User: The target is a carboxymuconolactone decarboxylase-like domain-containing protein from Cryptococcus.

Target sequence: MSERCPPLAPSELTDAQRPLYDTLAHMAASFGDKFTHTLPNGALIGPFNPHLRTPEISTSFWQTALKVFGAPGLTPKMQEVIIMLIAAHLDCKYMLYCHSRLAKVAGFDKECRDALARGKAGSGETWDKESQVAFEVATALITEKGGLRKDIWDRGVETVGSKVLYSAIQLVGLYHHQAFVLNGFDIGYPEDEDLLV

Starting minibinder sequence: MLKLTREEAKEFIKKYQEMIENGEFKEWRNGSEFQLFLALLENMMNHQDDEEIYEELSQLHKAVEQEYKKYLDKNS

Here is the predicted structure of the unmutated complex.
């Protein structure tokens, strides 16, 4: 739990926070018991908490996020590769915790999930060509300066098409934003649970 | 976003249909919150393979759009 950003019980919400809380609570609930996102008193944790401090800014952030999540052809596996790599490179604990579990739901085996948590590519049966594109694009954007290398761009277009590649690039930026929010507010994860699965 | 099971989707749809009937949407939502909720519904529809659930989400989306239009007319 973060001292900078204590969870807010629903009874503690201001009128300005309530509409954003309601939408985020529903979004969080859609994950069911895959990971802990809501406390017994209804307070949100993880990324759903700090955004309540800036409801006007964060309403726009989440509108963008939902568009990116829903981008045609940007598969759950591609999304989890990108998010896990960002979480690993920025040491974003809640993001690692949450997305290790969502990567399992997306179909990655343990070896792939462990590799991603170390910032490395997966391999084997559950690692597909779209995951490889997501890995190459995200790793280059995270670790290299300047424009994305032409060879990575060209393989991306060939493998997933231009529109999917554009959306993958947007997700890389989106989840740097999310990781910086989590790390800026020093958001942790439930310490009675394993970080990774 | 995870794909809801058929039962989870039915419960979601029923909950928000009741909110519209009870007038709770018009009291709580500002313009940006309507747009955020509509984006959530669109995301759910994009991940839905069940044609019945897709159609029900589409009808909820239209109902929320009508509430948003009422909000815009009231606050224009």
């Amino acid at each position: 739990m973060s001292e900078r950003c204590p969870p807010l019980a629903p009874s503690e919400l201001t009128d300005a926070q309530r509409p954003l809380y309601d939408t985020l609570a529903h979004m969080a609930a859609s994950f069911g018991d895959k990971f802990t996102h809501t406390l017994p008193n209804g307070a949100l944790i993880g990324p759903f908490n700090p955004h309540l401090r800036t409801p006007e800014i964060s309403t726009s952030f989440w509108q963008t996020a939902l568009k990116v999540f829903g981008a045609p052809g940007l598969t759950p596996k591609m999304q989890e590769v990108i998010i896990m790599l960002i979480a690993a490179h920025l040491d974003c604990k809640y993001m690692l915790y949450c997305h290790s579990r969502l990567a399992k739901v997306a179909g990655f085996d343990k070896e792939c999930r462990d590799a991603l948590a170390r910032g490395k590519a997966g391999s084997g049966e559950t690692w597909d060509k779209e995951s490889q594109v997501a890995f190459e694009v995200a790793t280059a954007l995270i670790t290299e300066k300047g424009g994305l290398r032409k060879d990575i761009w060209d393989r991306g277009v060939e493998t997933v098409g231009s529109k999917v590649l554009y959306s993958a690039i947007q997700l890389v930026g989106l989840y740097h934003h999310q990781a910086f929010v989590l790390n800026g507010f020093d958001i942790g994860y439930p310490e009675d649970e394993d970080l990774l699965v | 976003m995870l794909k809801l099971t058929r039962e989870e989707a039915k419960e979601f749809i029923k909950k928000y249909q009741e909110m519209i009937e009870n007038g709770e949407f018009k009291e709580w939502r500002n313009g940006s919150e309507f747009q955020l909720f509509l984006a959530l519904l669109e995301n759910m529809m994009n991940h839905q393979d069940d044609e019945e659930i897709y159609e029900e989400l589409s009808q909820l989306h239209k109902a929320v759009e009508q509430e948003y239009k009422k909000y815009l007319d009231k606050n224009s």

Expert: None of these binders has been made or tested; every structure and binding effect is a prediction.

User: The first trial is Q35M+A39R, in the binder's second helix. The starting design, our baseline, has no reliable pose to assign contacts from. Do these substitutions reduce predicted binding?

Expert: No, it holds about level. The longer side chains still yield no convincing placement, and the baseline stays.

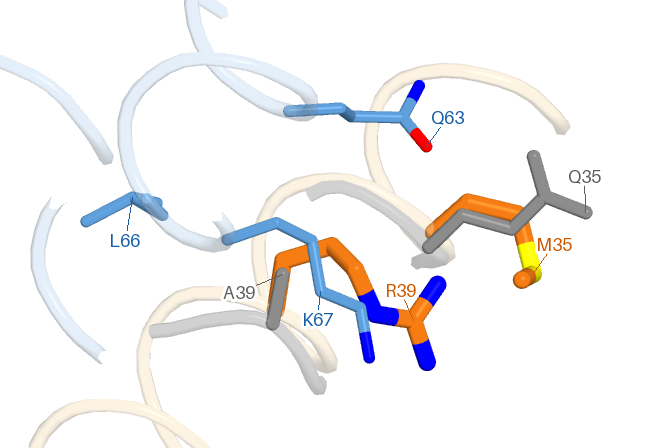
Q35M+A39R near target Q63, L66 and K67, with old side chains gray, new ones orange and target residues blue. Only one of the repeated predictions is pictured each time, with dashes for its possible hydrogen bonds; the text goes by what most predictions agree on, which may be fewer bonds.

User: Is L36H+A39R+E42D, on the same unplaced helix, predicted to be a stronger binder than the baseline?

Expert: No, weaker. The pose remains uncertain, so contacts cannot explain the decline.

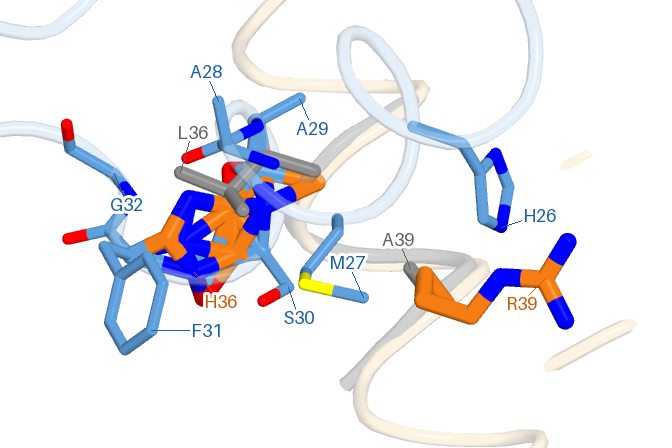
L36H and A39R near target H26 through G32, with the old binder laid onto the new pose.

User: Compare Q35E+N43Y, also in the second helix, with the baseline. Which is predicted to bind more tightly?

Expert: The variant, which becomes the baseline. It has a defined pose: binder E35 hydrogen-bonds to target Q63, and binder Y43 lies against target L66, F69 and G70. A broad ring plausibly covers that nonpolar patch better than asparagine, though either substitution could be responsible.

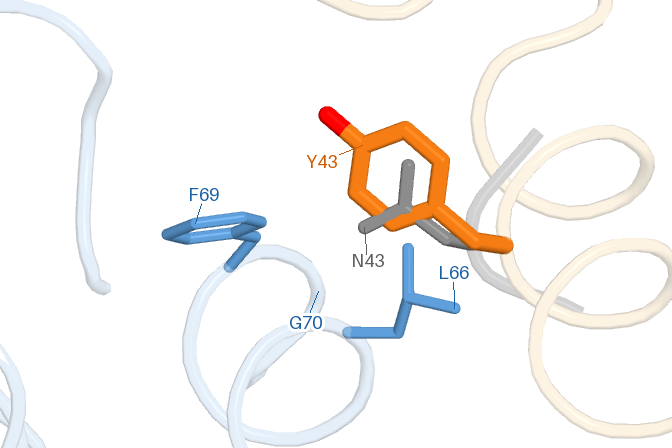
N43Y beside target L66, F69 and G70.

User: Binder L4, in the N-terminal loop, rests on target S30, while F37 in the second helix grazes target T23. Would L4F+F37A be a step backward in the predictions?

Expert: No, a large step forward, and both are kept. The new residues keep the same partners, but the pose shifts. Binder E8 gains a salt bridge to target K34, and binder K15 and Y16 gain backbone hydrogen bonds with target H26. Binder Y16 loses its earlier hydrogen bond there, and binder E42 its salt bridge to target K67. Trading bulk between the two sites may let the binder settle more snugly.

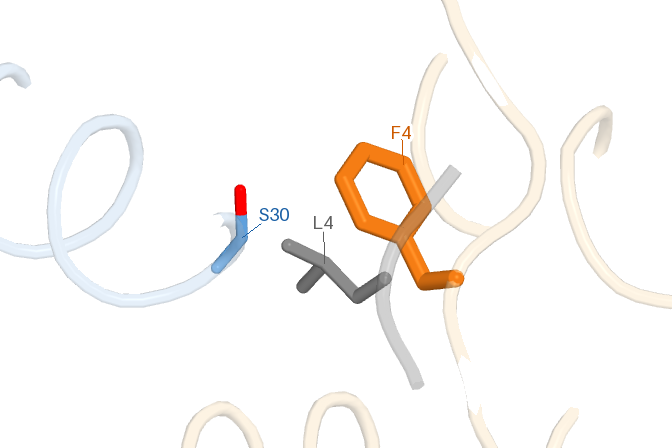
L4F beside target S30, with the old binder laid onto the new pose.

User: In the second helix, binder E33 touches target P19, and binder L36 nestles among target T23, T59, W62 and Q63. Does E33I+L36F reduce predicted binding?

Expert: Yes, sharply, and the pose becomes unreliable. Phenylalanine may be too large for leucine's niche, or position 33 may need a polar side chain; this trial cannot separate the two.

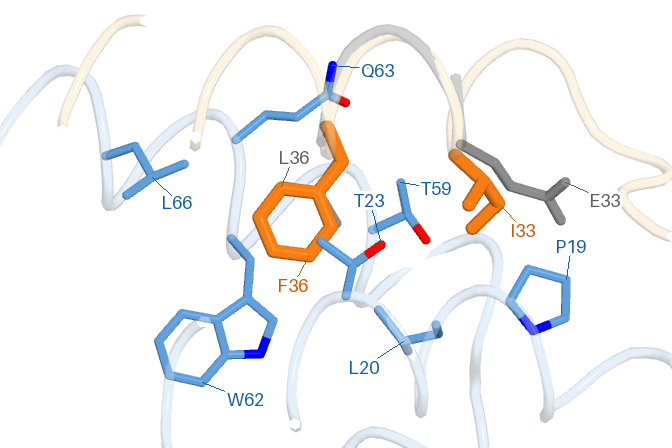
E33I+L36F with target P19, L20, T23, T59, W62, Q63 and L66.

User: In the first helix, binder E8 pairs with target K34, and binder F12 leans on target H26. Is E8Q+F12R a stronger binder in the models?

Expert: No, weaker. Neutral Q8 gives up the salt bridge and only brushes target A29, S30 and G32. Binder R12 still reaches target H26, but binder K15 and Y16 lose their backbone hydrogen bonds with it, and binder M19 its packing. The first helix seems less well seated.

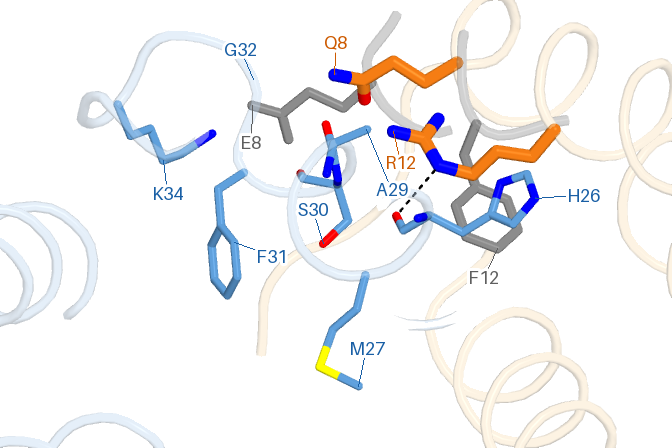
E8Q+F12R near target H26, S30 and K34.

User: Binder K3, in the N-terminal loop, has no lasting target contact. Between K3Y and the baseline, which is expected to bind more tightly?

Expert: K3Y, the new baseline. The tyrosine packs against target P76 and L102, hydrogen-bonds to target E80 and makes a backbone hydrogen bond with target K34. Its ring probably anchors the loop where flexible lysine does not. Elsewhere, binder A39 meets target L66, while binder E8 touches target G32 and comes near the like-charged target D33.

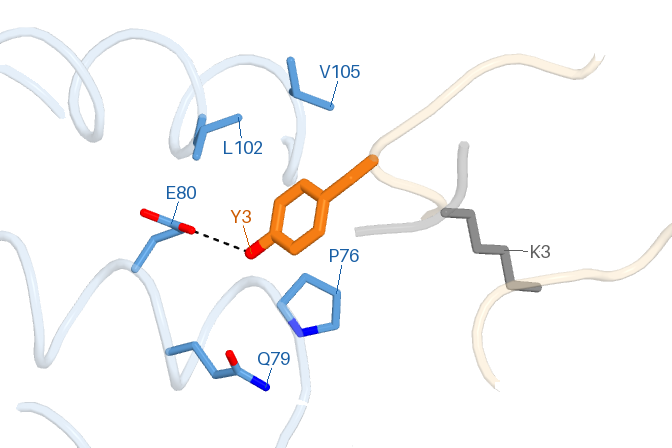
K3Y among target P76, Q79, E80, L102 and V105.

User: Binder L40, in the second helix, sits against target T23, M27 and L66. Would L40Y be a predicted step backward?

Expert: Yes, a large one. The tyrosine hydrogen-bonds to the backbone of target H26 and packs against target H26, M27 and L66. However, binder A39 leaves target L66, binder M44 leaves target S30, and binder Y3 loses its bond to target E80. The larger ring likely props the surfaces apart, outweighing its new hydrogen bond.

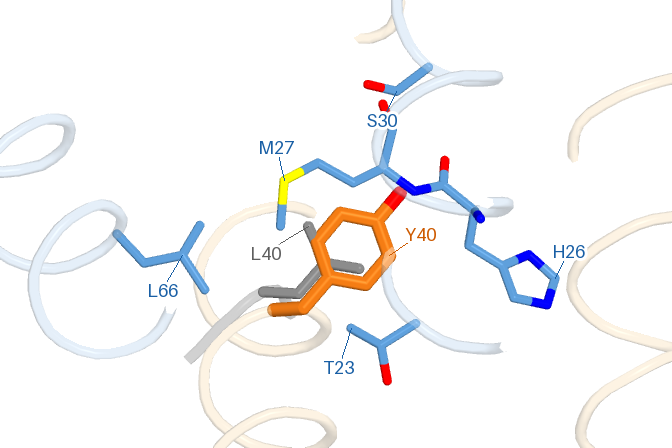
L40Y with target T23, H26, M27, S30 and L66.

User: Neither binder A9, in the first helix, nor E65, in the third, steadily touches the target. Does A9L+E65L reduce modelled binding?

Expert: Yes, greatly. Neither leucine reaches the target. Binder L2 gains target M27 and F31, but the same three contacts of binder Y3, A39 and M44 disappear. The cause looks indirect, perhaps altered packing between the binder's own helices.

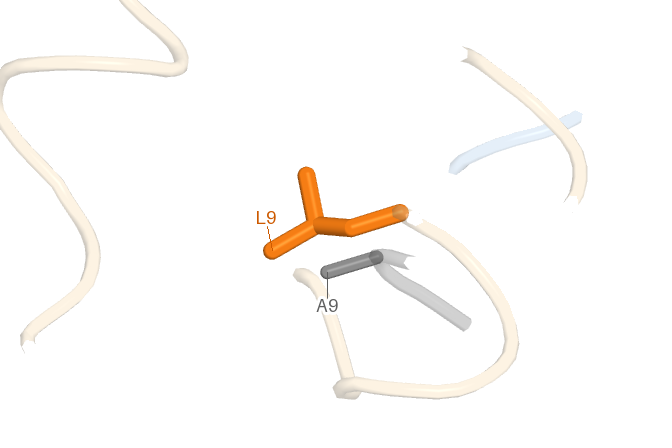
A9L, with no target residue close enough to draw.

User: The binder's terminal M1 touches target P76, and its E8 sits by target G32, D33 and K34. Is M1V+E8D predicted to be stronger?

Expert: No, weaker. Binder V1 adds packing and a backbone hydrogen bond with target Q79, and binder D8 touches target S30 while keeping the salt bridge. Yet binder Y3 loses its backbone bond to target K34, and binder A39 leaves target L66. The shorter side chains may reposition the N-terminal segment.

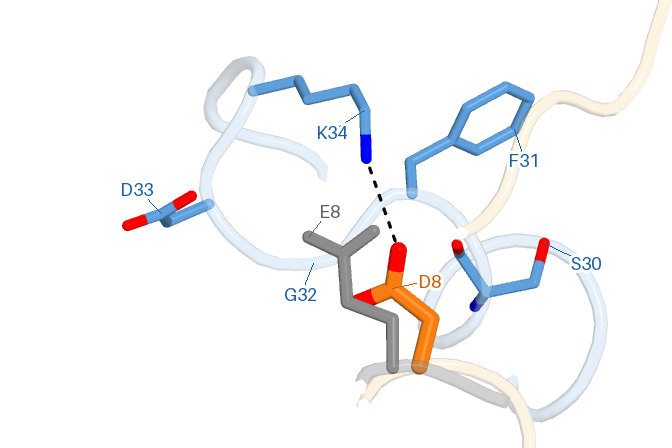
E8D beside target S30 through K34.

User: Binder F12 rests on target H26, and H47, in the second helix, skims target F69 and G70. Which do the predictions favor, F12L+H47K or the baseline?

Expert: The baseline. Binder L12 still meets target H26, and binder K47 just reaches target F69. Binder L2 gains target M27 and F31, but binder Y3 again loses its bond to target K34, and binder A39 its contact with target L66. Those losses may outweigh the gains.

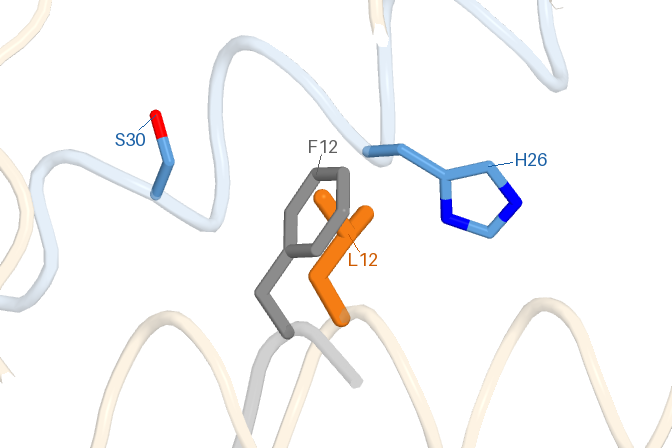
F12L beside target H26 and S30.

User: Next is F12L+M19I+S32G. Binder F12 touches target H26, binder M19 in the first helix contacts target D22 and H26, and binder S32 in the second grazes target T59 and Q63. Would this set predicted binding back?

Expert: Yes, badly. Binder L12 and G32 keep their partners, but I19 leaves target H26 and scarcely reaches target D22. The pose shifts, and binder Y3 loses its bonds to target K34 and E80. Branched isoleucine may lack methionine's reach.

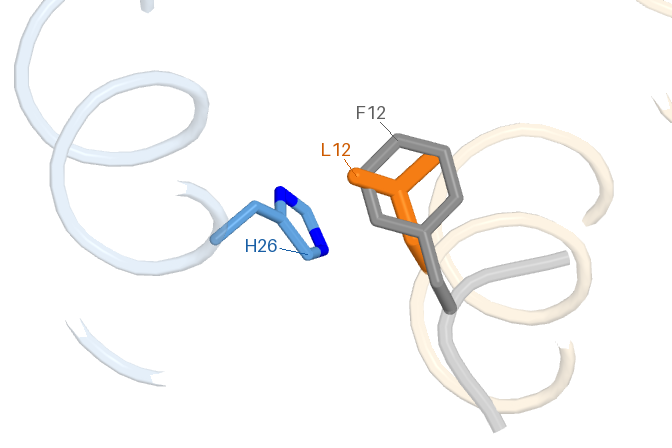
F12L beside target H26, with the old binder laid onto the new pose.

User: Does F12L alone, changing the ring that lies on target H26, reduce predicted binding?

Expert: Yes, it does. Leucine keeps that contact, but binder Y3 loses its bond to target K34, and binder A39 leaves target L66. In this baseline, the ring may help position other parts of the binder.

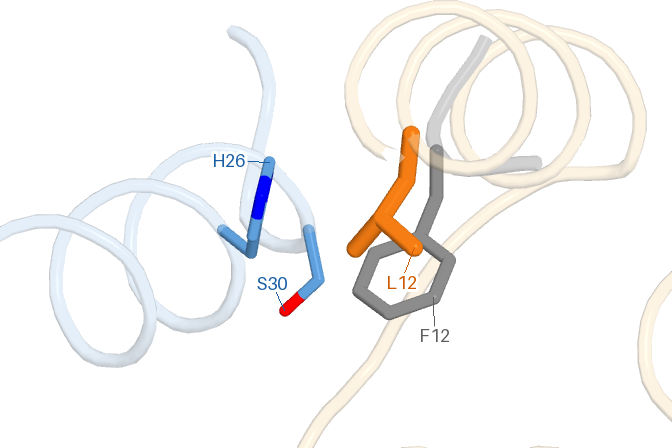
F12L alone, with target H26 and S30.

User: Is F12L+S32G, at the sites by target H26 and by target T59 and Q63, computed to be stronger than the baseline?

Expert: No, weaker. Both sites keep their partners and binder K15 gains packing on target H26, but binder Y3 loses its bonds to target K34 and E80. The decline is milder than with M19I included, suggesting that isoleucine adds harm of its own.

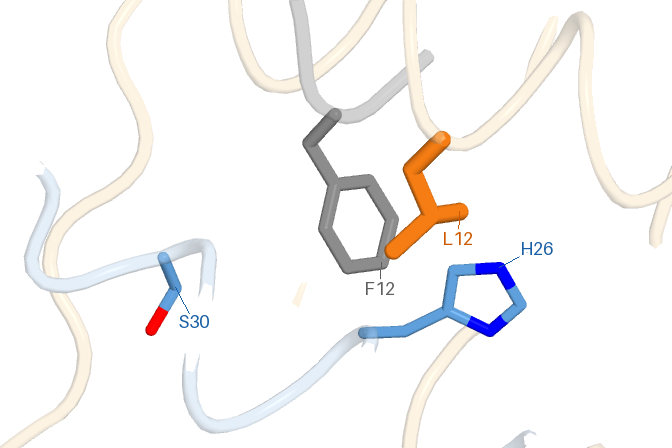
F12L from the F12L+S32G variant, with target H26 and S30.

User: Now E8S+S32G+E33D. Binder E8 pairs with target K34 close to target D33, binder S32 grazes target T59 and Q63, and binder E33 touches target P19. Which is predicted to bind more tightly, this variant or the baseline?

Expert: The variant, and all three substitutions carry forward. Binder S8 has no lasting target contact, while binder G32 and D33 keep their partners. Binder M1 gains a backbone bond with target Q79, and binder L2 packs on target M27 and F31, although binder Y3 loses its bonds to target K34 and E80. Removing an acid near target D33 may repay the lost salt bridge, but no substitution is isolated.

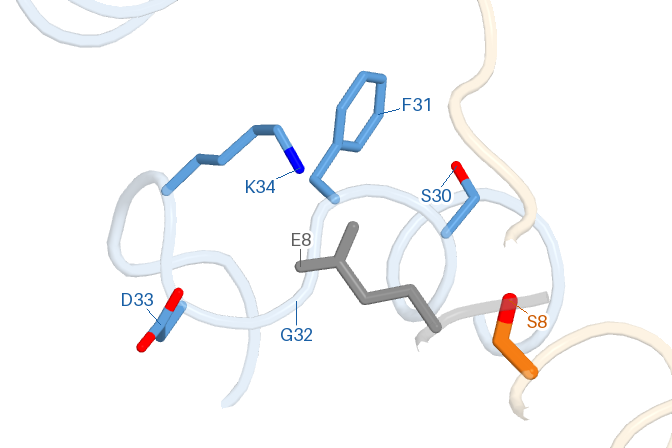
E8S beside target S30 through K34.

User: Binder Y16, in the first helix, lies on target H26, and binder D33 on target P19. Would Y16F+D33S be a step backward in the models?

Expert: Yes, a big one. Both contacts persist, but binder L2 leaves target L66, and binder Y3 loses its backbone bond to target S30 and its packing on target K34. The missing hydroxyl or acid may matter for the binder's shape; local contacts do not explain the drop.

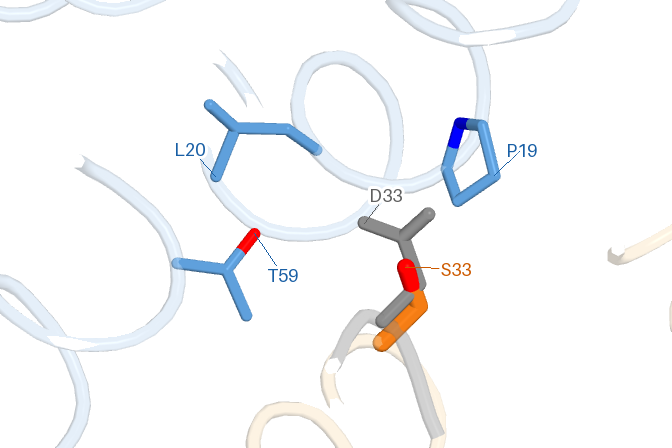
D33S near target P19, L20 and T59.

User: On the present baseline, binder F12 touches target H26, and binder H47 brushes target G70. Does F12L+H47K reduce predicted binding here?

Expert: No, it increases it, and this becomes the baseline. Binder L12 stays on target H26, binder K47 lightly touches target F69 and G70, and binder F4 now reaches target H26 too. Leucine may leave room for that ring. The same pair was unfavorable before E8S+S32G+E33D, so its effect appears to depend on the surrounding sequence.

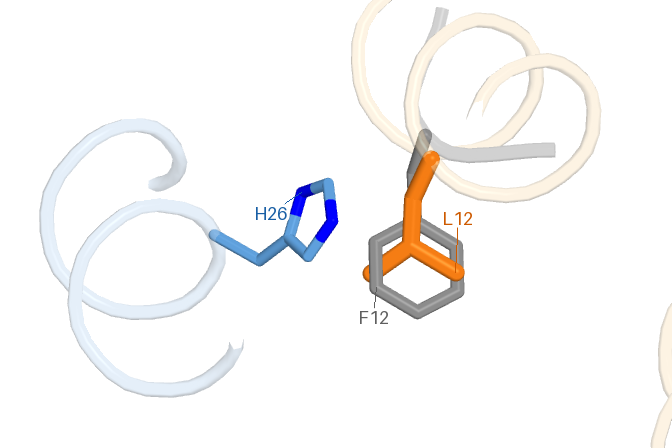
F12L with target H26.

User: Binder W28, in the loop between the first two helices, rests on target P19. Is W28L expected to be a stronger binder?

Expert: No, weaker, so tryptophan stays. Leucine still touches the proline, but probably covers it less well than a broad, flat ring.

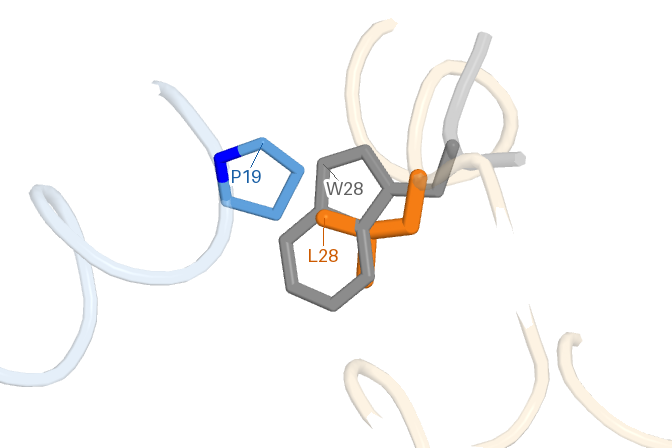
W28L beside target P19.

User: Which design comes out best, and what does this target want?

Expert: The best combines K3Y+L4F+E8S+F12L+S32G+E33D+Q35E+F37A+N43Y+H47K. It has a confidently modelled interface and is predicted to bind far better than the start.

Final sequence: MLYFTRESAKELIKKYQEMIENGEFKEWRNGGDFELALALLEYMMNKQDDEEIYEELSQLHKAVEQEYKKYLDKNS

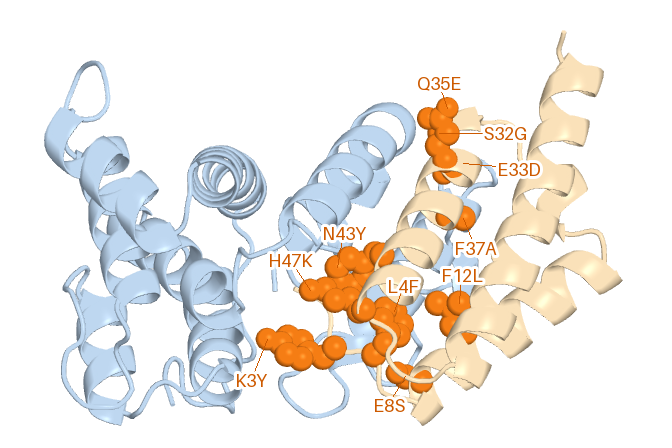
The final complex, with the target pale blue, the binder pale orange and side chains that differ from the start as orange spheres.

The predictions favor a largely nonpolar interface with aromatic anchors. Binder Y3 finishes against target F31, K34, L102 and V105, with a backbone bond to target S30. Binder W28 covers target P19, and binder Y43 covers target L66, F69 and G70. Positions 3 and 28 have the clearest support, since each is changed alone.

Along the second helix, the models favor leucine at binder 36, against target T23, T59, W62 and Q63, and at binder 40, against target M27 and L66. Binder E42 adds a salt bridge to target K67. Binder F4, L12, K15 and Y16 gather around target H26, while binder M1 packs on target P76 and Q79, and binder L2 on target M27 and F31.

The predictions argue against tyrosine at binder 40 and leucine at 28. Less certainly, because the substitutions come in groups, they disfavor a ring at 36, isoleucine at 19, losing the acid at 33 or the hydroxyl at 16, and leucines at 9 and 65. The choice between phenylalanine and leucine at 12 depends on the rest of the binder.